The site on this target, an HTH cro/C1-type domain-containing protein from Bacteroidota, mixes nonpolar helical side chains with charged residues and exposed loop backbone. A binder must cover the nonpolar surface without leaving polar groups buried and unpaired. All structures and binding effects here come from computation, not measurement.

Target sequence: MTKISKEDNVFLKALGKRIRDIRKEKGFTQVELGDMIDMEKPNMNRLEKGGTNPTILTLKKICIALGITLDYLLLDLQQND

Starting nanobody: QVQLQESGGGLVQAGGSLRLSCAASERISDDYIMGWFRQGPGKEREFAAAIFLIEDFTYYADSVKGRFTISRDNDKNTVYLQMNSLKPDDTAVYYCAAVEWEKSGNPGRPAAYDYWGQGTQVTVSS

Modelled complex:
Amino acid sequence: MTKISKEDNVFLKALGKRIRDIRKEKGFTQVELGDMIDMEKPNMNRLEKGGTNPTILTLKKICIALGITLDYLLLDLQQND
Amino acid sequence: QVQLQESGGGLVQAGGSLRLSCAASERISDDYIMGWFRQGPGKEREFAAAIFLIEDFTYYADSVKGRFTISRDNDKNTVYLQMNSLKPDDTAVYYCAAVEWEKSGNPGRPAAYDYWGQGTQVTVSS
Repeated sequence: MTKISKEDNVFLKALGKRIRDIRKEKGFTQVELGDMIDMEKPNMNRLEKGGTNPTILTLKKICIALGITLDYLLLDLQQND
Repeated sequence: QVQLQESGGGLVQAGGSLRLSCAASERISDDYIMGWFRQGPGKEREFAAAIFLIEDFTYYADSVKGRFTISRDNDKNTVYLQMNSLKPDDTAVYYCAAVEWEKSGNPGRPAAYDYWGQGTQVTVSS
């Protein structure tokens, strides 16, 4: 059982921010997106702040709900600006 | 261009059931979202239910959750809304709507949809 590295924590925060930005752009509240993927608002908020390591299946559900592909979600994480 | 036609509306007593159908003019690909909206007298059009055809993923307004079920027929260009335990407040014109999955914003909003049916009246008597 291994703690999350500094590099992994940076990645999780970038992923969470990207999800939050897309959610806002698409016009969803955290409650609305969470309801669509069976995730309570506190868990949705924690994910968007980089506080969890979501499963790939959770990311798939998020992408379906937001109308994006998984590669679209992940590709932009290569940029730090 | 996709054309949508609702059917199955009518008059029903409170506690009863109706099934609405939405037929599309052409095959609906799995990359569509289909939704049902309703508009009661003097009210704005409000969300009832949606289905994401890519995974048969469904989403409901709180006011209908547990009473309404959205589904589709894989062999036909048809989406259904099964309405159970109907209440007088469910009285409305019901509209079917569609949008390509990647073009949608929030599917709970009418503005997310590009294609609309003409509506079918549902009247629930007390």

Numbering is sequential along each chain, not by an antibody scheme. Substitutions are in the binder, within CDR2 (positions 52–59 here) or CDR3 (101–111), and the residues they contact belong to the target. Each trial modifies the current lead, initially the starting nanobody.

## Trial 1

E55F/G105S/N106L replaces a salt bridge to target K60, a glycine grazing K26 and F28, and an asparagine hydrogen-bonded to K26, G27 and E32. The binder is predicted to underperform the current lead by far. No reliable pose emerges, plausibly because phenylalanine and leucine cannot supply the polar side-chain interactions.

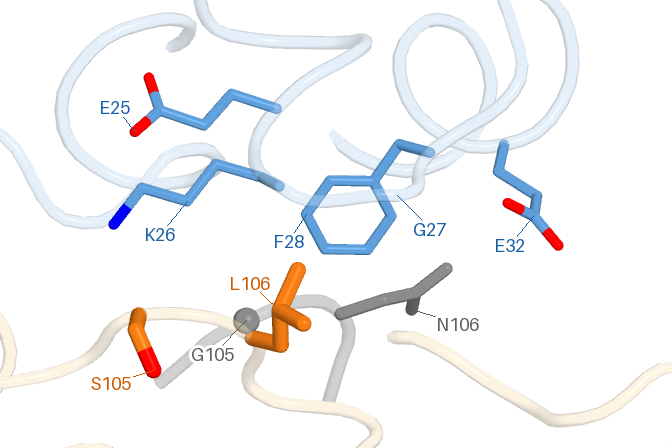
N106L and G105S near target K26, G27, F28 and E32, with old side chains gray, new ones orange and target residues blue. Only one of the repeated predictions is pictured each time, with dashes for its possible hydrogen bonds; a bond that most other predictions lack is treated as absent in the text.

## Trial 2

In S104P/P107F/A111S, the serine's backbone bonds to target K26, the proline rests on F28 and M36, and the alanine has no stable partner. This is likely a much poorer binder. Its placement is uncertain; adding one proline and removing another may reshape CDR3.

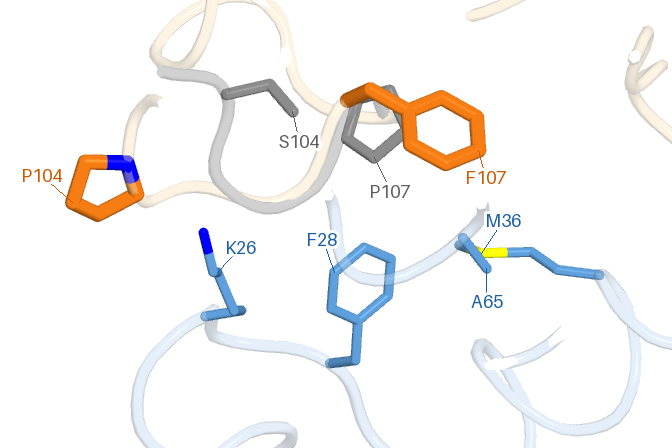
P107F and S104P near target K26, F28 and M36.

## Trial 3

F52L/P107I/R109I alters a ring against target M36, I64 and A65, the proline on F28 and M36, and a salt bridge to E32. The substitutions seem to hurt predicted binding badly. No pose is dependable, and aliphatic side chains could not preserve the charge pair.

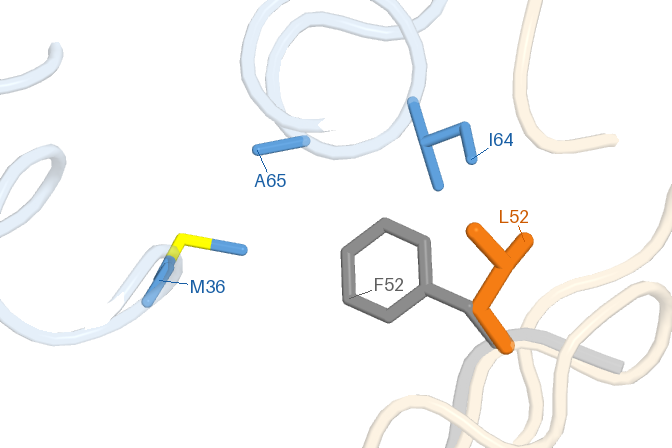
F52L, overlaid on the earlier pose, near target M36, I64 and A65.

## Trial 4

Y59W/S104D/G105R changes a tyrosine on target M36 and two residues beside K26. The variant is modelled as a much weaker binder. Without a credible pose, the cause remains open.

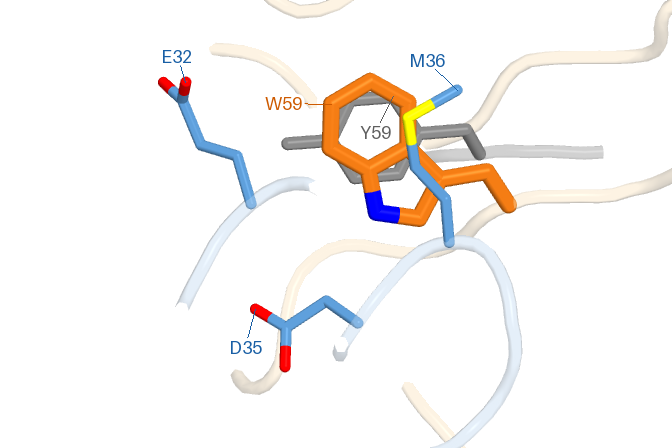
Y59W near target E32, D35 and M36.

## Trial 5

F52G/P107F/R109Q replaces both rings flanking target M36 at these positions, along with the arginine paired with E32. The binder is expected to fall far below the current lead. It has no settled pose, perhaps because glycine leaves a cavity and glutamine lacks the charge.

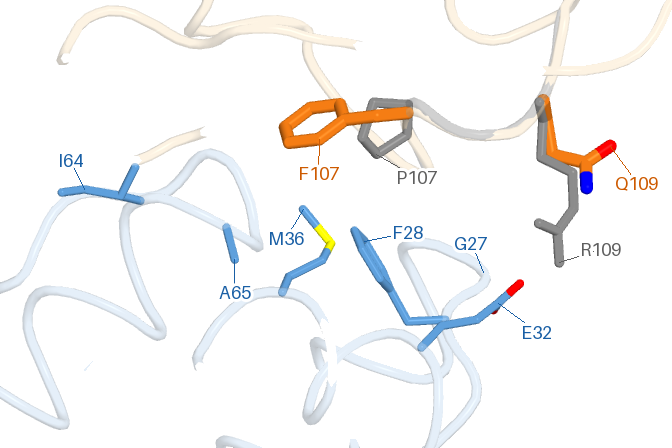
P107F and R109Q, overlaid on the earlier pose, near target F28, E32 and M36.

## Trial 6

F57W/K103R/G108L changes a phenylalanine touching only target M36 and two residues without stable contacts. This is likely a much better binder, and it becomes the current lead. W57 spans target M36, I37, I64 and A65, L108 lies against E32, and R103 finds no steady partner. Broader nonpolar coverage probably helps, although no substitution is tested alone.

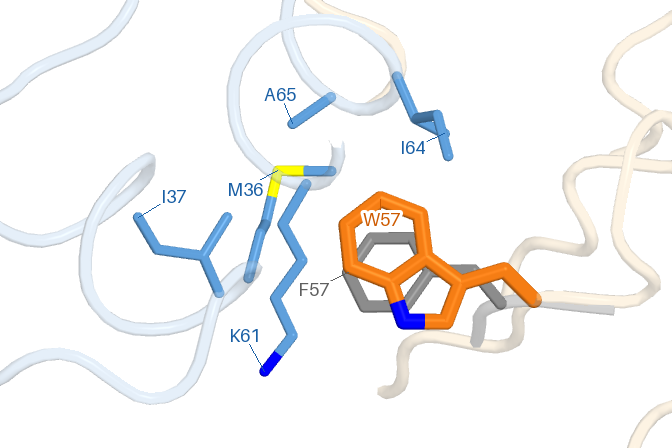
F57W near target M36, I37, I64 and A65.

## Trial 7

Y59G/W101Y replaces a tyrosine on target D35 and M36 and a tryptophan that bonds to the I64 backbone while covering G67, I68 and T69. Predicted binding seems to suffer greatly. No reliable pose remains, possibly because both substitutions shrink the contact surface.

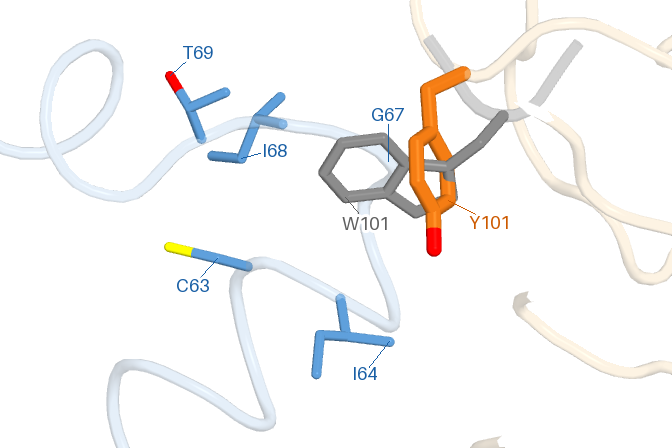
W101Y near target I64, G67, I68 and T69.

## Trial 8

Y59W/S104A alters the ring on target D35 and M36 and the serine bonded to K26. The variant is computed to be a weaker binder. W59 keeps both partners, but A104 only grazes target K26 and L66, and binder W57 loses target I37 and A65. The missing backbone bond or the altered CDR2 packing could be responsible.

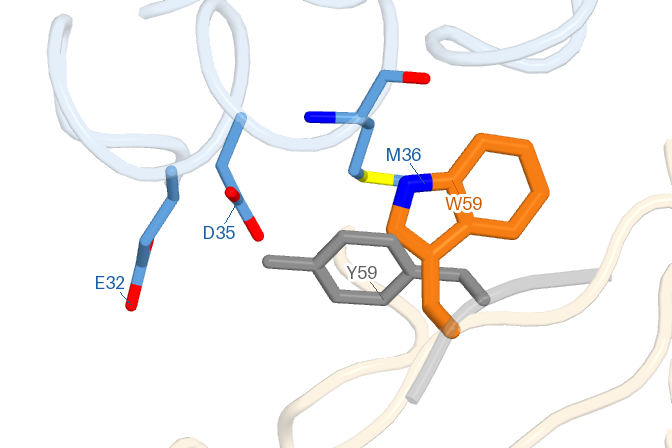
Y59W near target E32, D35 and M36.

## Trial 9

Y59H/P107Y/R109Y changes contacts with target D35 and M36, F28, and E32, respectively. The binder is predicted to trail the current lead widely. H59 retains its partners and Y107 adds M36, but Y109 offers E32 a neutral hydrogen bond in place of the salt bridge. Binder F52 loses target M36 and W57 loses I37 and I64, suggesting poorer seating on the nonpolar patch.

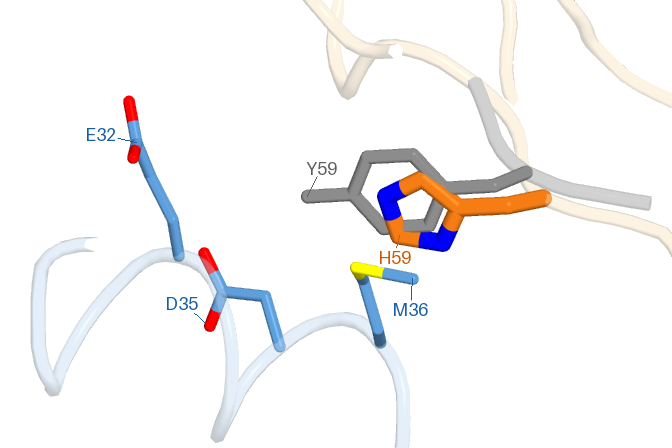
Y59H near target E32, D35 and M36.

## Trial 10

Y59K/R109N replaces the ring on target D35 and M36 and the arginine paired with E32. This is likely a far poorer binder. K59 bonds to the D35 and M36 backbone and forms a salt bridge with D38, while N109 has no stable contact. The new polar interactions apparently do not repay the loss of the ring and the original charge pair.

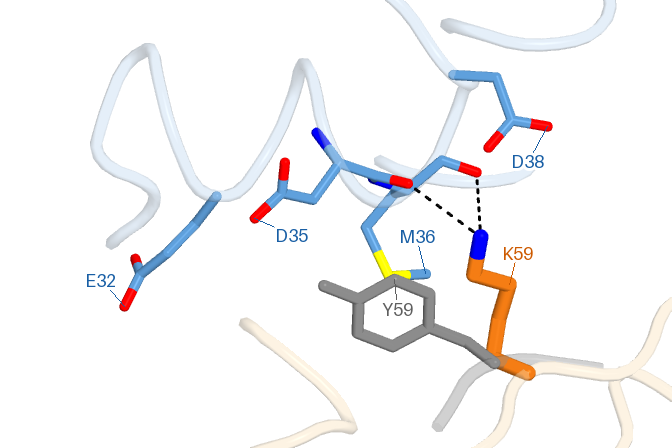
Y59K near target D35, M36 and D38.

## Trial 11

F52Y/Y59K/W101Y changes three aromatics that together cover target D35, M36, I64, A65 and G67–T69. The set seems to hurt modelled binding severely. Y52 bonds to the A65 backbone and Y101 to that of C63, I64 and I68. However, Y101 no longer packs against I68 or T69, K59 leaves D35, and binder W57 trades target M36 and I37 for K61. Lost packing may outweigh the added hydrogen bonds.

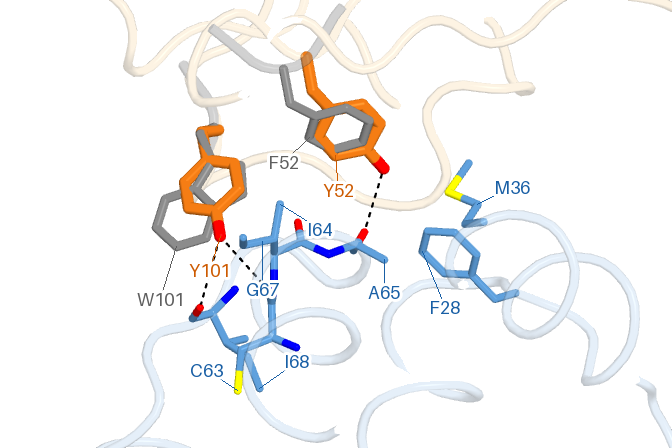
W101Y and F52Y near target C63, I64, A65 and I68.

## Trial 12

F52R/W57Y/N106D alters two rings on target M36, I64 and A65 and the asparagine bonded to E32. The variant is expected to bind far more weakly. Its pose is unresolved; arginine could place charge on the nonpolar patch, and aspartate could repel E32.

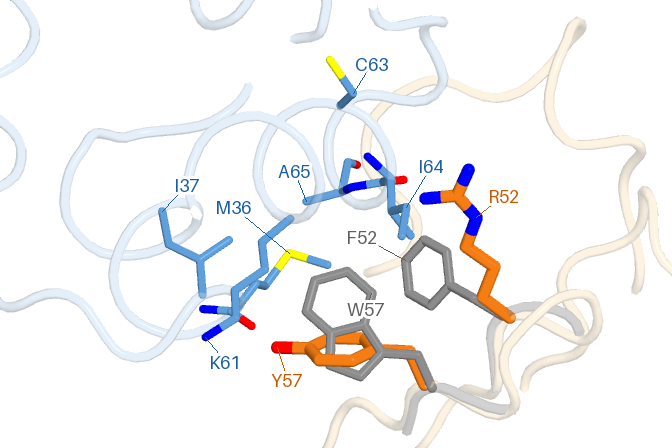
F52R and W57Y, overlaid on the earlier pose, near target M36, I64 and A65.

## Trial 13

F52K/N106I/R109L replaces a ring on target M36, I64 and A65 and both polar partners of E32. The binder is predicted to underperform the current lead heavily. No trustworthy pose appears, consistent with charge facing nonpolar surface and hydrocarbon facing a carboxylate.

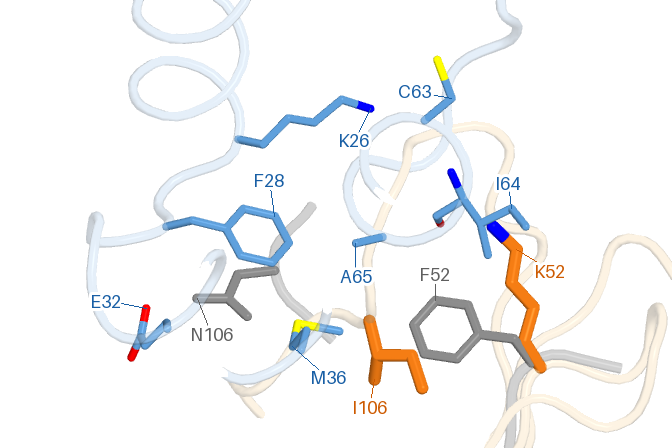
N106I and F52K, overlaid on the earlier pose, near target E32, M36 and I64.

## Trial 14

Y59S/S104G/L108S shortens residues contacting target D35 and M36, K26, and E32, respectively. This is likely a much poorer binder. The replacements merely brush M36, K26 and E32. Binder W57 gains target K61 and P107 gains M36, apparently too little to compensate.

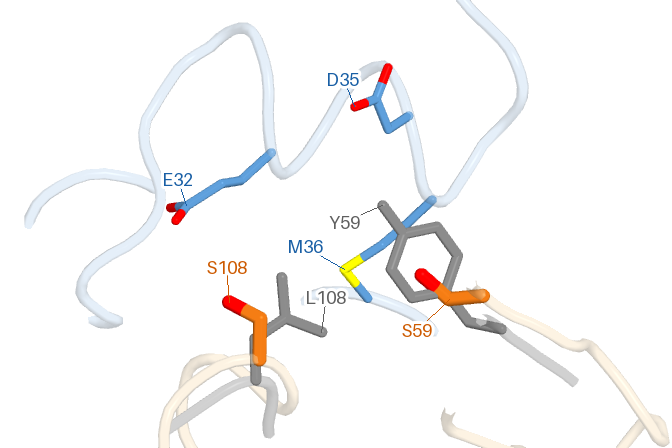
Y59S and L108S near target E32, D35 and M36.

## Trial 15

I54Y/W101V/N106Q changes a marginal contact with target I64, the tryptophan on I64 and G67–T69, and the asparagine bonded to K26, G27 and E32. Predicted binding seems to drop sharply, with no dependable pose. Valine lacks the indole's area and hydrogen-bond donor, and glutamine may be too long for the asparagine's network.

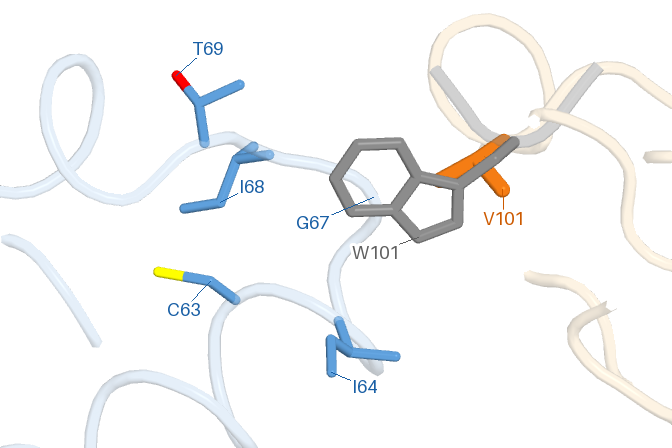
W101V, overlaid on the earlier pose, near target I64, G67, I68 and T69.

## Trial 16

F52Y/P107L alters the ring on target M36, I64 and A65 and the proline on F28. The variant is modelled as a weaker binder. Y52 keeps its packing and bonds to the A65 backbone, while L107 contacts M36 instead of F28, and binder W57 loses target I37. Proline's rigidity and fit against F28 may be hard to replace.

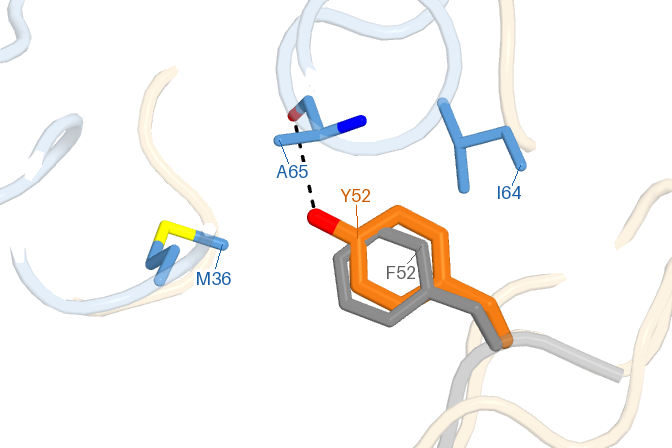
F52Y near target M36, I64 and A65.

## Trial 17

F52I/Y59P/R109K replaces two aromatics on target M36 and the arginine paired with E32. The binder is computed to fall well short of the current lead. No convincing pose results; lysine preserves the charge, but both aromatic faces are gone, which may loosen CDR2.

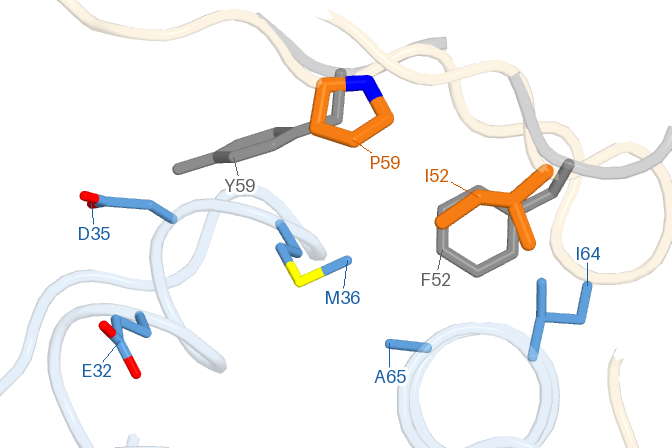
F52I and Y59P, overlaid on the earlier pose, near target D35, M36 and I64.

## Trial 18

F52Y/G105M changes the ring on target M36, I64 and A65 and the glycine grazing K26 and F28. This is likely a better binder, and it becomes the current lead. Y52 again adds the A65 backbone bond, M105 packs against K26, and binder R103 gains a backbone-to-backbone bond with target G67. Methionine may suit the lysine's aliphatic stem. Because F52Y also appears in trials 11 and 16, its individual benefit is uncertain.

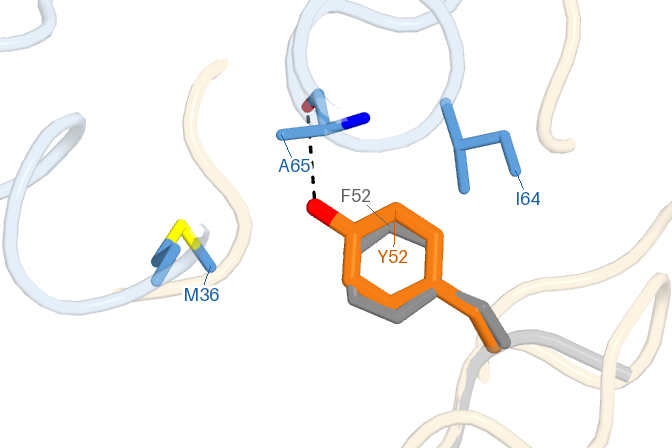
F52Y near target M36, I64 and A65.

## Trial 19

S104T/P107L/L108E alters the serine bonded to target K26, the proline on F28 and M36, and the leucine on E32 and M36. The substitutions seem very damaging to predicted binding. The pose is uncertain; glutamate may repel E32 while the other changes distort CDR3.

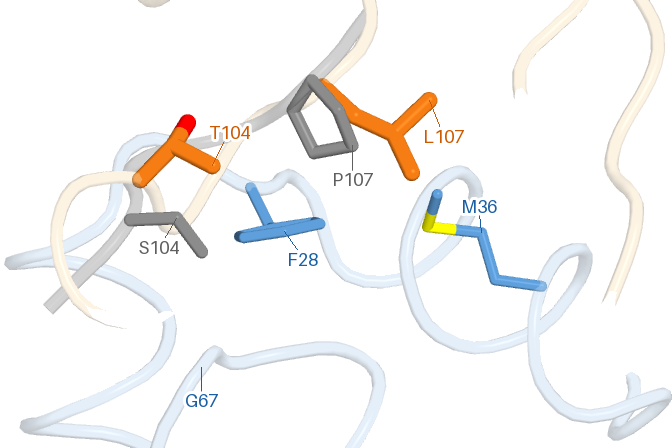
P107L and S104T, overlaid on the earlier pose, near target F28 and M36.

## Design and target preferences

The best design comes from trial 18 and carries F52Y/F57W/K103R/G105M/G108L. It is predicted to bind far better than the starting nanobody, with a confidently modelled interface.

Final sequence: QVQLQESGGGLVQAGGSLRLSCAASERISDDYIMGWFRQGPGKEREFAAAIYLIEDWTYYADSVKGRFTISRDNDKNTVYLQMNSLKPDDTAVYYCAAVEWERSMNPLRPAAYDYWGQGTQVTVSS

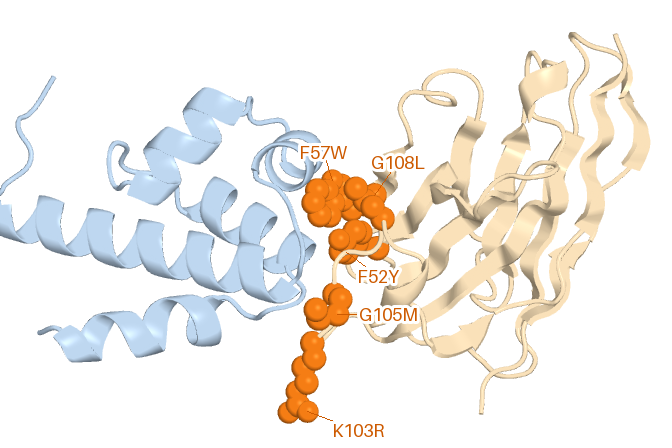
The final complex, with target pale blue, binder pale orange and side chains differing from the start as orange spheres.

The predictions favor aromatic coverage of target M36, I64 and A65 by binder Y52 and W57, with Y59 over D35 and M36. Binder W101 supplies a broad face for target G67–T69 and a bond to the I64 backbone. Around the target's K26–F28 loop, they favor keeping binder S104, N106 and P107 for hydrogen bonding and shape, while nonpolar M105 and L108 add packing on target K26 and on E32 and M36. The favored charge pairs are binder R109 with target E32 and binder E55 with target K60.

The models argue against shrinking the aromatics, putting charge at binder position 52, placing acids beside target E32, or replacing binder N106, P107 or R109. New hydrogen bonds do not appear to compensate for lost packing. Since every trial combines substitutions, these preferences for individual positions remain inferences.